# Editing a nanobody against a Porphyromonas metallo-beta-lactamase domain-containing protein

The target is a metallo-beta-lactamase domain-containing protein from Porphyromonas, possibly one domain of it: MDSTYIHRPSFAAHRLIIGETSFSYPLLWLDTTSGCWELSSFSHESEAVVFLSGSLLLCPADLSPHLPADTQSVTLSEMQSRLHLLQTVPVHLYHFPTVSSLAHLLR

The starting nanobody, numbered sequentially along its chain: EVQLVESGGGLVQAGGSLRLFCAASGFNVRDYSIAWLRQAPGKRREWVALIEKDGKTYYADSVKDRFTISRDNAKNTVSLQMNSLKPEDTAIYFCARRETLFSMLWGQGTQVTVSS

Backbone model:
Amino acid sequence: MDSTYIHRPSFAAHRLIIGETSFSYPLLWLDTTSGCWELSSFSHESEAVVFLSGSLLLCPADLSPHLPADTQSVTLSEMQSRLHLLQTVPVHLYHFPTVSSLAHLLR
Amino acid sequence: EVQLVESGGGLVQAGGSLRLFCAASGFNVRDYSIAWLRQAPGKRREWVALIEKDGKTYYADSVKDRFTISRDNAKNTVSLQMNSLKPEDTAIYFCARRETLFSMLWGQGTQVTVSS
């Protein structure tokens, strides 16, 4: 028995949204050294990850969360760059199960 | 003209205190979230404290319980009280206001140096 289970340290979903751009099947985790979110592609359940159906939104803490009407898909590298720029100030991670649902604050 | 001007920096011994001020002109601090950030030599600029329009505050883990951000709407200033200073707090400190999702209006910064 392994008592070192990872307790929801990572989030995966159908989409990650930053501004008006999106990235499909993200895997996000909080890097404990930098205190910043990091991003990779979610490929399969080789990790202790909980998949959240719907969209994840990263938004500066000082702004209200808002799903845009449309997004433009970007590459992993492009979204990683936007993620780093966004984190110049504190950010919150939200989950939207559907486009019409209220934002669920994850962190 | 929209402008932020930092002041109050200086040299202080470890364990000491400083209070930084950010004077805004061209806009009212009550209408925006204002952040303090810092940049140490050879490092990326990092946020330190944030005060939202409604007064809610956030702190980086490295400064929590030692630094306090506050706002004076009448004087149109934001301040950062820094207590129990450590050598690793040595940096140029900037105040900033959001312009867009990805950009901030910055002041010119004020140097804080903490000697051991």

All structures and binding outcomes here come from computed models of the complex and the scoring of their interfaces, not from measurement.

## R to Y at position 98

The binder's R98, in CDR3, lies against target P60 and L63 and forms a salt bridge with target D62. What happens if it becomes tyrosine?

Prediction: The variant is inferior by the score, so the starting design stays. It cannot be placed reliably on the target. Tyrosine offers bulk but no positive charge, so losing the pairing with D62 is a likely cause.

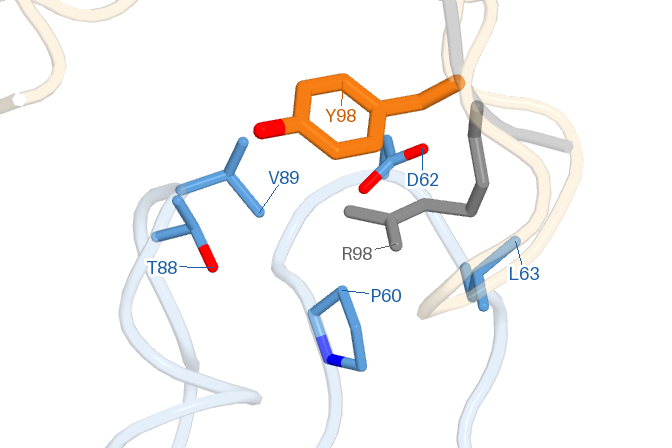
R to Y at position 98, laid onto the earlier pose, with the old side chain gray, the new one orange, and target residues including P60, D62 and L63 blue. Throughout, dashed lines are the polar contacts of just the one model drawn; the text counts only contacts that most of the models share.

## V to L at position 29 and L to F at position 101

The binder's V29, in CDR1, has no steady contact with the target, while its L101, in CDR3, touches target P60 and L86. How does enlarging both fare?

Prediction: This variant is superior by the score and becomes the best design so far, carrying both edits forward. L29 still makes no steady contact. F101 keeps P60 and L86 and adds target I18, G19 and L63. The ring's wider coverage of this nonpolar patch may explain the gain, but the paired edits cannot be credited separately.

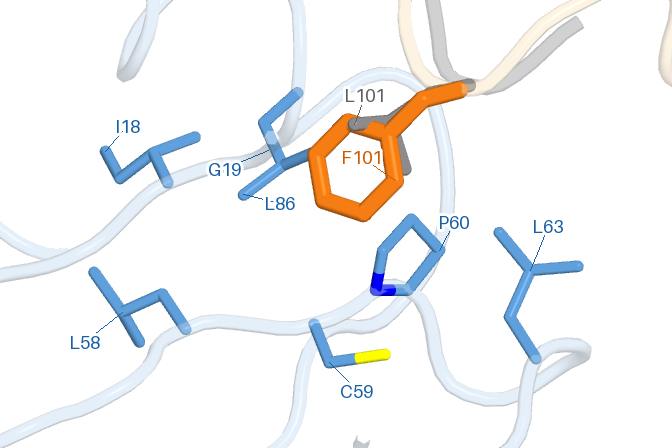
L to F at position 101, with target I18, G19, P60, L63 and L86.

## F to V at position 102

In the best design so far, F102 of CDR3 rests against target I18 and R82. What does valine do in its place?

Prediction: By the score it is far inferior, and F102 stays. The model finds no convincing binding arrangement. Valine is hydrophobic but short, and probably cannot span the surface that the ring covers.

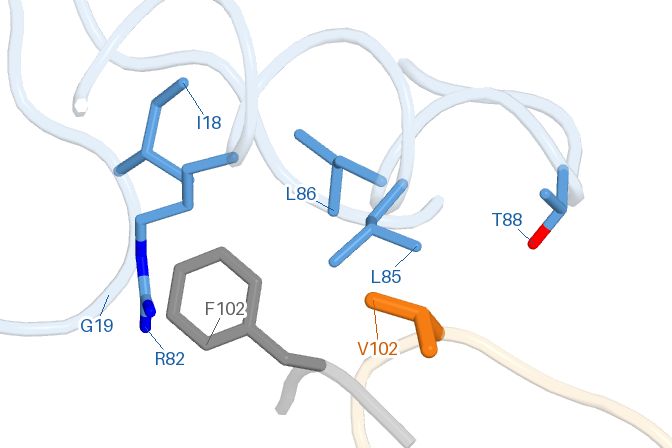
F to V at position 102, with target I18, R82, L85 and L86.

## R to S at position 98

The binder's R98 still touches target P60 and L63 and pairs with target D62. How does a small, polar serine compare?

Prediction: Serine is far inferior by the score and is not kept. The binder's placement becomes uncertain. Serine lacks both the charge that complements D62 and the long carbon chain suited to P60 and L63, and both losses plausibly matter.

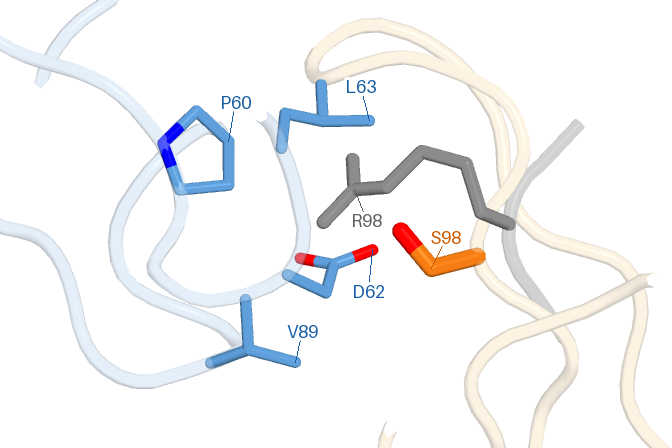
R to S at position 98, laid onto the earlier pose, with target P60, D62 and L63.

## R to Q at position 98

Glutamine is longer than serine and can donate hydrogen bonds. What if it replaces the binder's R98 against target P60, D62 and L63?

Prediction: The result is far inferior by the score to the best design so far, which keeps R98. No dependable complex emerges. A neutral amide appears to be a poor substitute for a charged group facing aspartate.

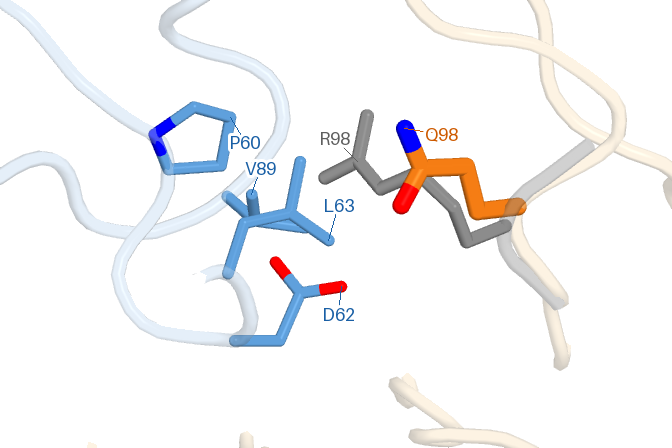
R to Q at position 98, laid onto the earlier pose, with target P60, D62 and L63.

## F to G at position 102

The binder's F102 meets target I18 and R82. What follows when glycine takes this position?

Prediction: The variant is far inferior by the score and is dropped. Its contacts cannot be read with confidence. Glycine removes the side chain and gives the backbone more freedom, so it may both uncover the target surface and loosen CDR3.

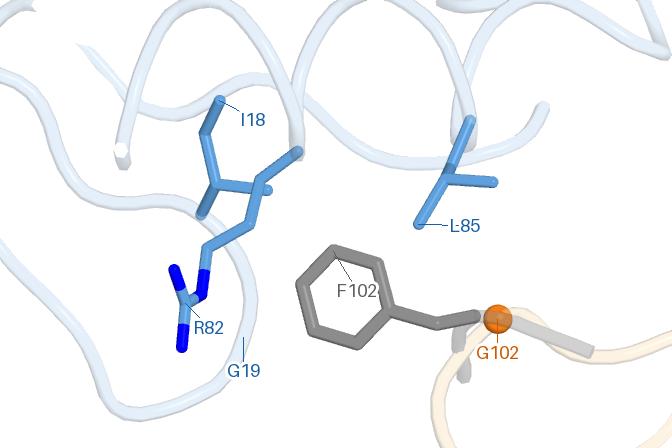
F to G at position 102, laid onto the earlier pose, with target I18, G19, R82 and L85.

## R to L at position 98 and F to H at position 101

The binder's R98 engages target P60, D62 and L63, and its F101 covers target I18, G19, P60, L63 and L86. How do leucine and histidine fare together?

Prediction: Together they are far inferior by the score, and neither is carried forward. The binder has no well-defined position on the target. Leucine cannot form the salt bridge, and histidine brings a polar ring to a nonpolar patch. The other variants at 98 suggest that losing arginine could be enough, so histidine's own effect is unknown.

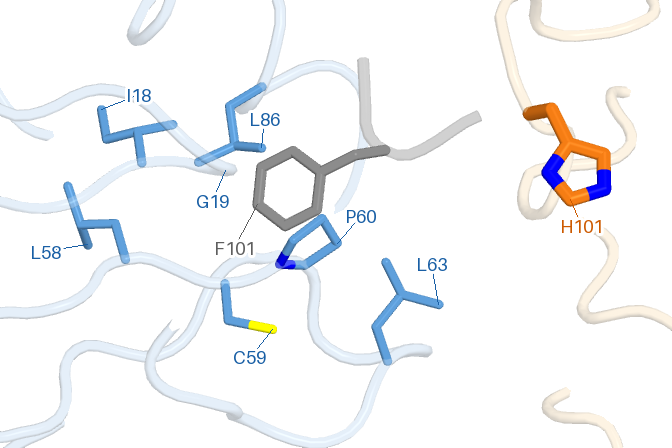
F to H at position 101, laid onto the earlier pose, with target I18, G19, P60, L63 and L86.

## F to M at position 101

The ring of the binder's F101 sits among target I18, G19, P60, L63 and L86. What does methionine do here?

Prediction: Methionine is superior by the score, and the best design so far now holds L29 and M101. The new side chain touches G19, P60, L63 and L86 but gives up I18, so the contacts alone do not explain the gain. Its flexible, unbranched chain may reach farther than the original leucine while fitting more easily than a rigid ring.

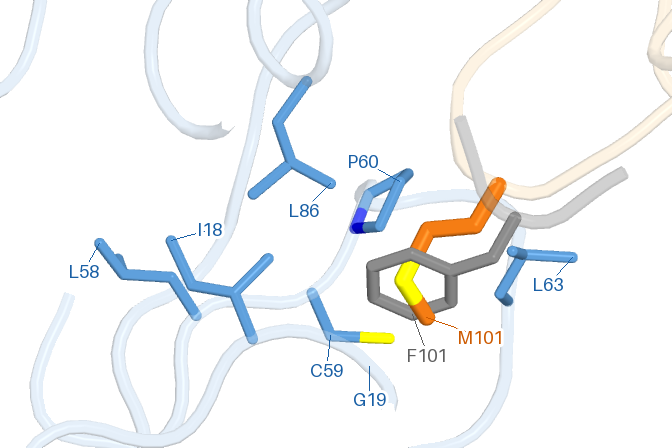
F to M at position 101, with target I18, G19, P60, L63 and L86.

## L to R at position 50

The binder's L50, in CDR2, leans on target V89 and P90. What is the effect of arginine here?

Prediction: By the score, this variant is far inferior, and L50 remains. No trustworthy binding mode is found. Although the acidic target D62 is nearby, a long, charged side chain probably fits poorly against the nonpolar V89 and P90.

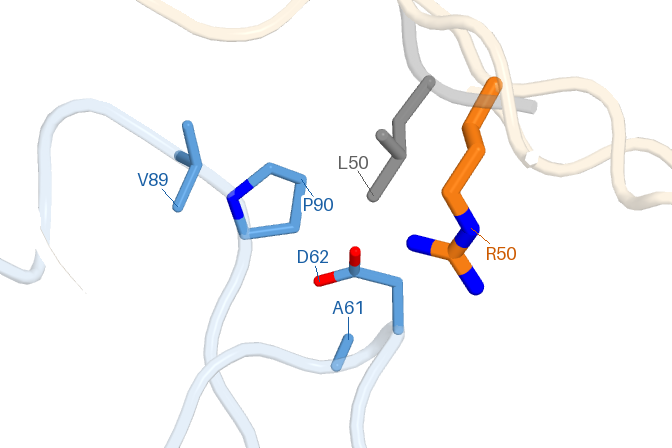
L to R at position 50, with target A61, D62, V89 and P90.

## L to V at position 50

Valine is also nonpolar, but one carbon smaller than leucine. How does it compare with the binder's L50 against target V89 and P90?

Prediction: It is far inferior by the score, so leucine is retained. The modelled complex is again uncertain. Valine branches closer to the backbone and may fall short of the target. Taken with the arginine variant, this suggests that the position needs the proper size and shape as well as nonpolar character.

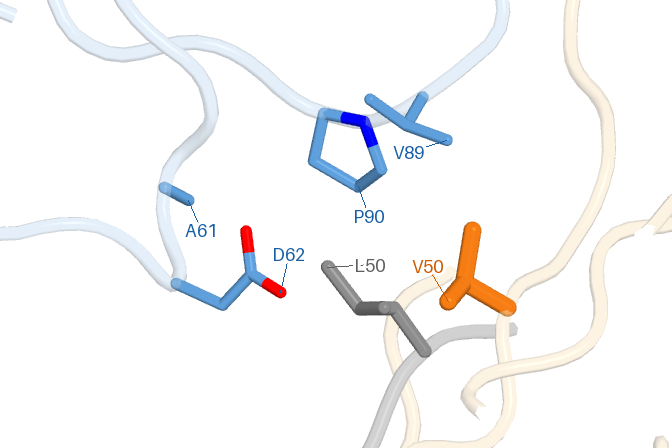
L to V at position 50, with target A61, D62, V89 and P90.

## F to M at position 102

In the best design so far, F102 touches target I18 and the helical target residues R82, L85 and L86. What happens with methionine at this position?

Prediction: The variant is inferior by the score and is set aside. M102 holds on to R82, L85 and L86 but loses I18. It costs less than valine or glycine, which suggests that nonpolar bulk matters here and that the broad ring supplies it best.

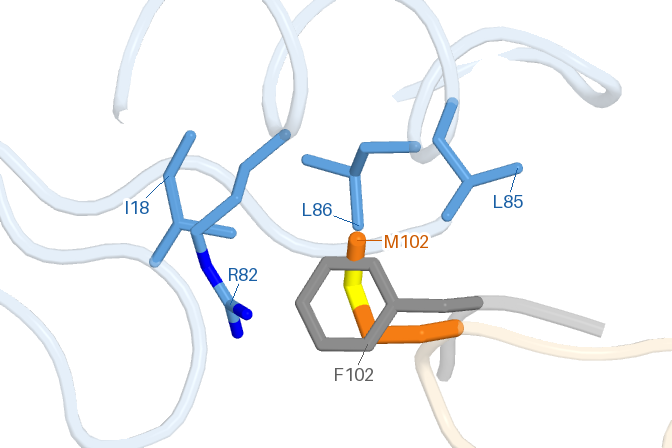
F to M at position 102, with target I18, R82, L85 and L86.

## S to Y at position 33

The binder's S33, in CDR1, sits against target D62. What if tyrosine, with its hydroxyl on a much larger side chain, replaces it?

Prediction: Tyrosine is far inferior by the score, and S33 is kept. The binder cannot be positioned with confidence. The ring probably crowds the space around D62 and may disturb that residue's salt bridge with the binder's R98.

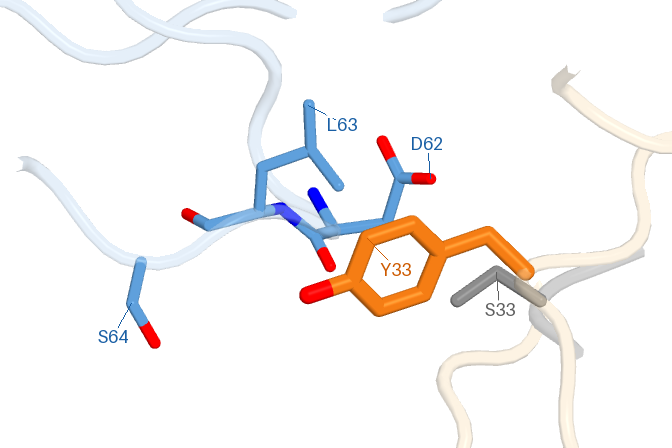
S to Y at position 33, laid onto the earlier pose, with target D62, L63 and S64.

## Y to D at position 58

The binder's Y58, in CDR2, touches target A61. How does aspartate fare there?

Prediction: This variant is inferior by the score, leaving Y58 in place. D58 makes no lasting contact. Elsewhere, the binder's R98 adds close contact with target D62, and its M101 gains target I18 but loses target P60. A short, charged side chain likely cannot replace the ring's cover of A61, though the shifts in CDR3 may also contribute.

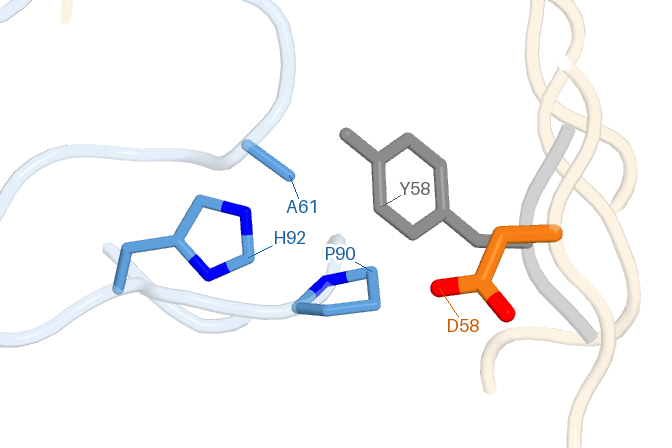
Y to D at position 58, with target A61, P90 and H92.

## R to F at position 98

The binder's R98 lies along target P60 and L63 while pairing with target D62. What does a nonpolar ring do in that spot?

Prediction: Phenylalanine proves far inferior by the score and is not adopted. It yields no reliable placement. Small, polar, aliphatic and aromatic replacements have all accompanied a decline, which points to the lost salt bridge as the likely common cause.

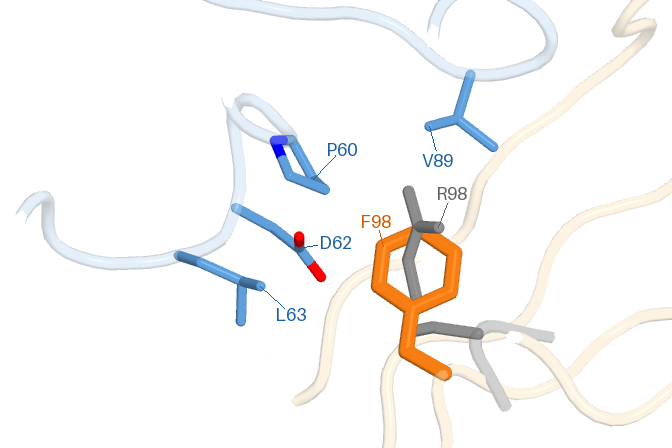
R to F at position 98, with target P60, D62, L63 and V89.

## M to F at position 104

The binder's M104, in CDR3, only grazes target T88 and V89. What changes with phenylalanine?

Prediction: The variant is superior by the score, so F104 joins L29 and M101 in the best design so far. The ring makes fuller contact with T88 and V89. The binder's S33 also gains a hydrogen bond to target D62, and its R98 adds close contact with the same residue. The broader side chain probably fills a gap and may help seat the neighboring interface.

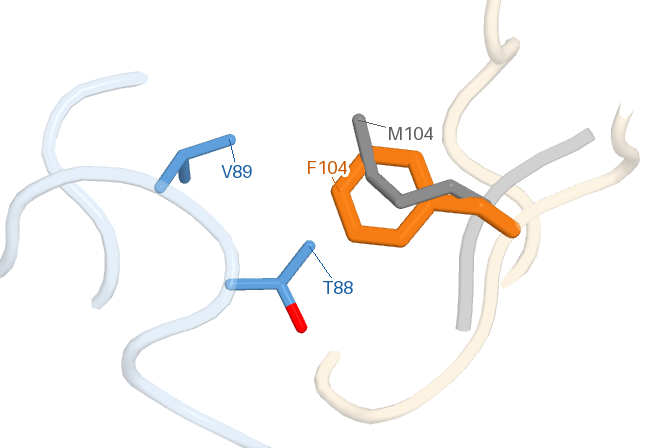
M to F at position 104, with target T88 and V89.

## R to I at position 30 and E to K at position 99

Neither the binder's R30, in CDR1, nor its E99, in CDR3, touches the target consistently. What comes of removing one charge and reversing the other?

Prediction: By the score, the variant is about level with the best design so far, and neither edit is kept. I30 and K99 also make no steady contact, while the binder's L50 loses touch with target V89. Both positions probably matter little to this interface, though opposing effects could cancel.

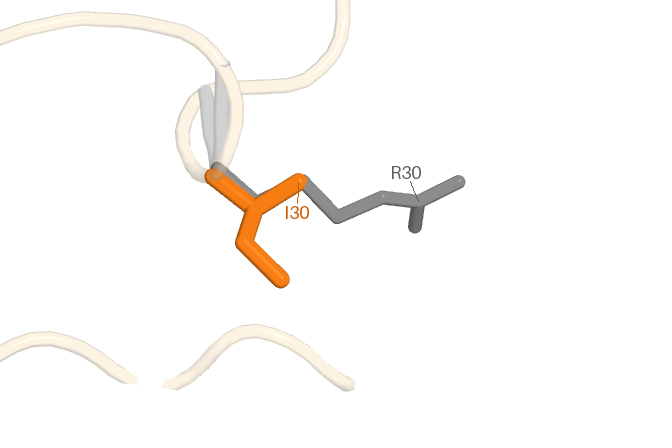
R to I at position 30, with no target residue close enough to be drawn.

## The resulting design

The overall best design carries V to L at position 29, L to M at position 101 and M to F at position 104. It is far superior to the start by the score, and its interface is predicted with confidence.

Its sequence: EVQLVESGGGLVQAGGSLRLFCAASGFNLRDYSIAWLRQAPGKRREWVALIEKDGKTYYADSVKDRFTISRDNAKNTVSLQMNSLKPEDTAIYFCARRETMFSFLWGQGTQVTVSS

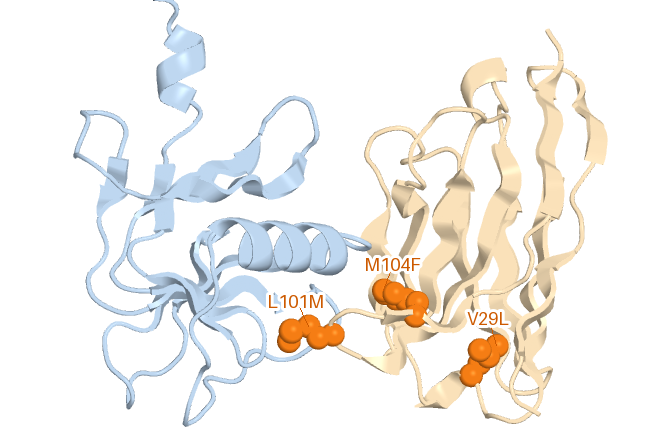
The whole final complex, with the target pale blue, the binder pale orange and the side chains that differ from the start as orange spheres.

## What does this target want from a binder?

The predictions favor a charge pair flanked by close-fitting nonpolar contacts. Target D62 is best served by arginine at binder position 98 and a small hydrogen-bonding serine at 33. In CDR3, they favor flexible methionine at 101 against target G19, P60, L63 and L86, phenylalanine at 102 against target I18, R82, L85 and L86, and phenylalanine at 104 against target T88 and V89.

In CDR2, they favor leucine at 50, beside target D62 and V89, and tyrosine at 58, against target A61. The binder's W47, E52 and W106 also touch the target in the final model, but no variant tests them.

For predicted binding, avoid replacing the arginine at 98, putting a bulky ring at 33, shortening or charging the leucine at 50, and giving up the rings at 58 and 102.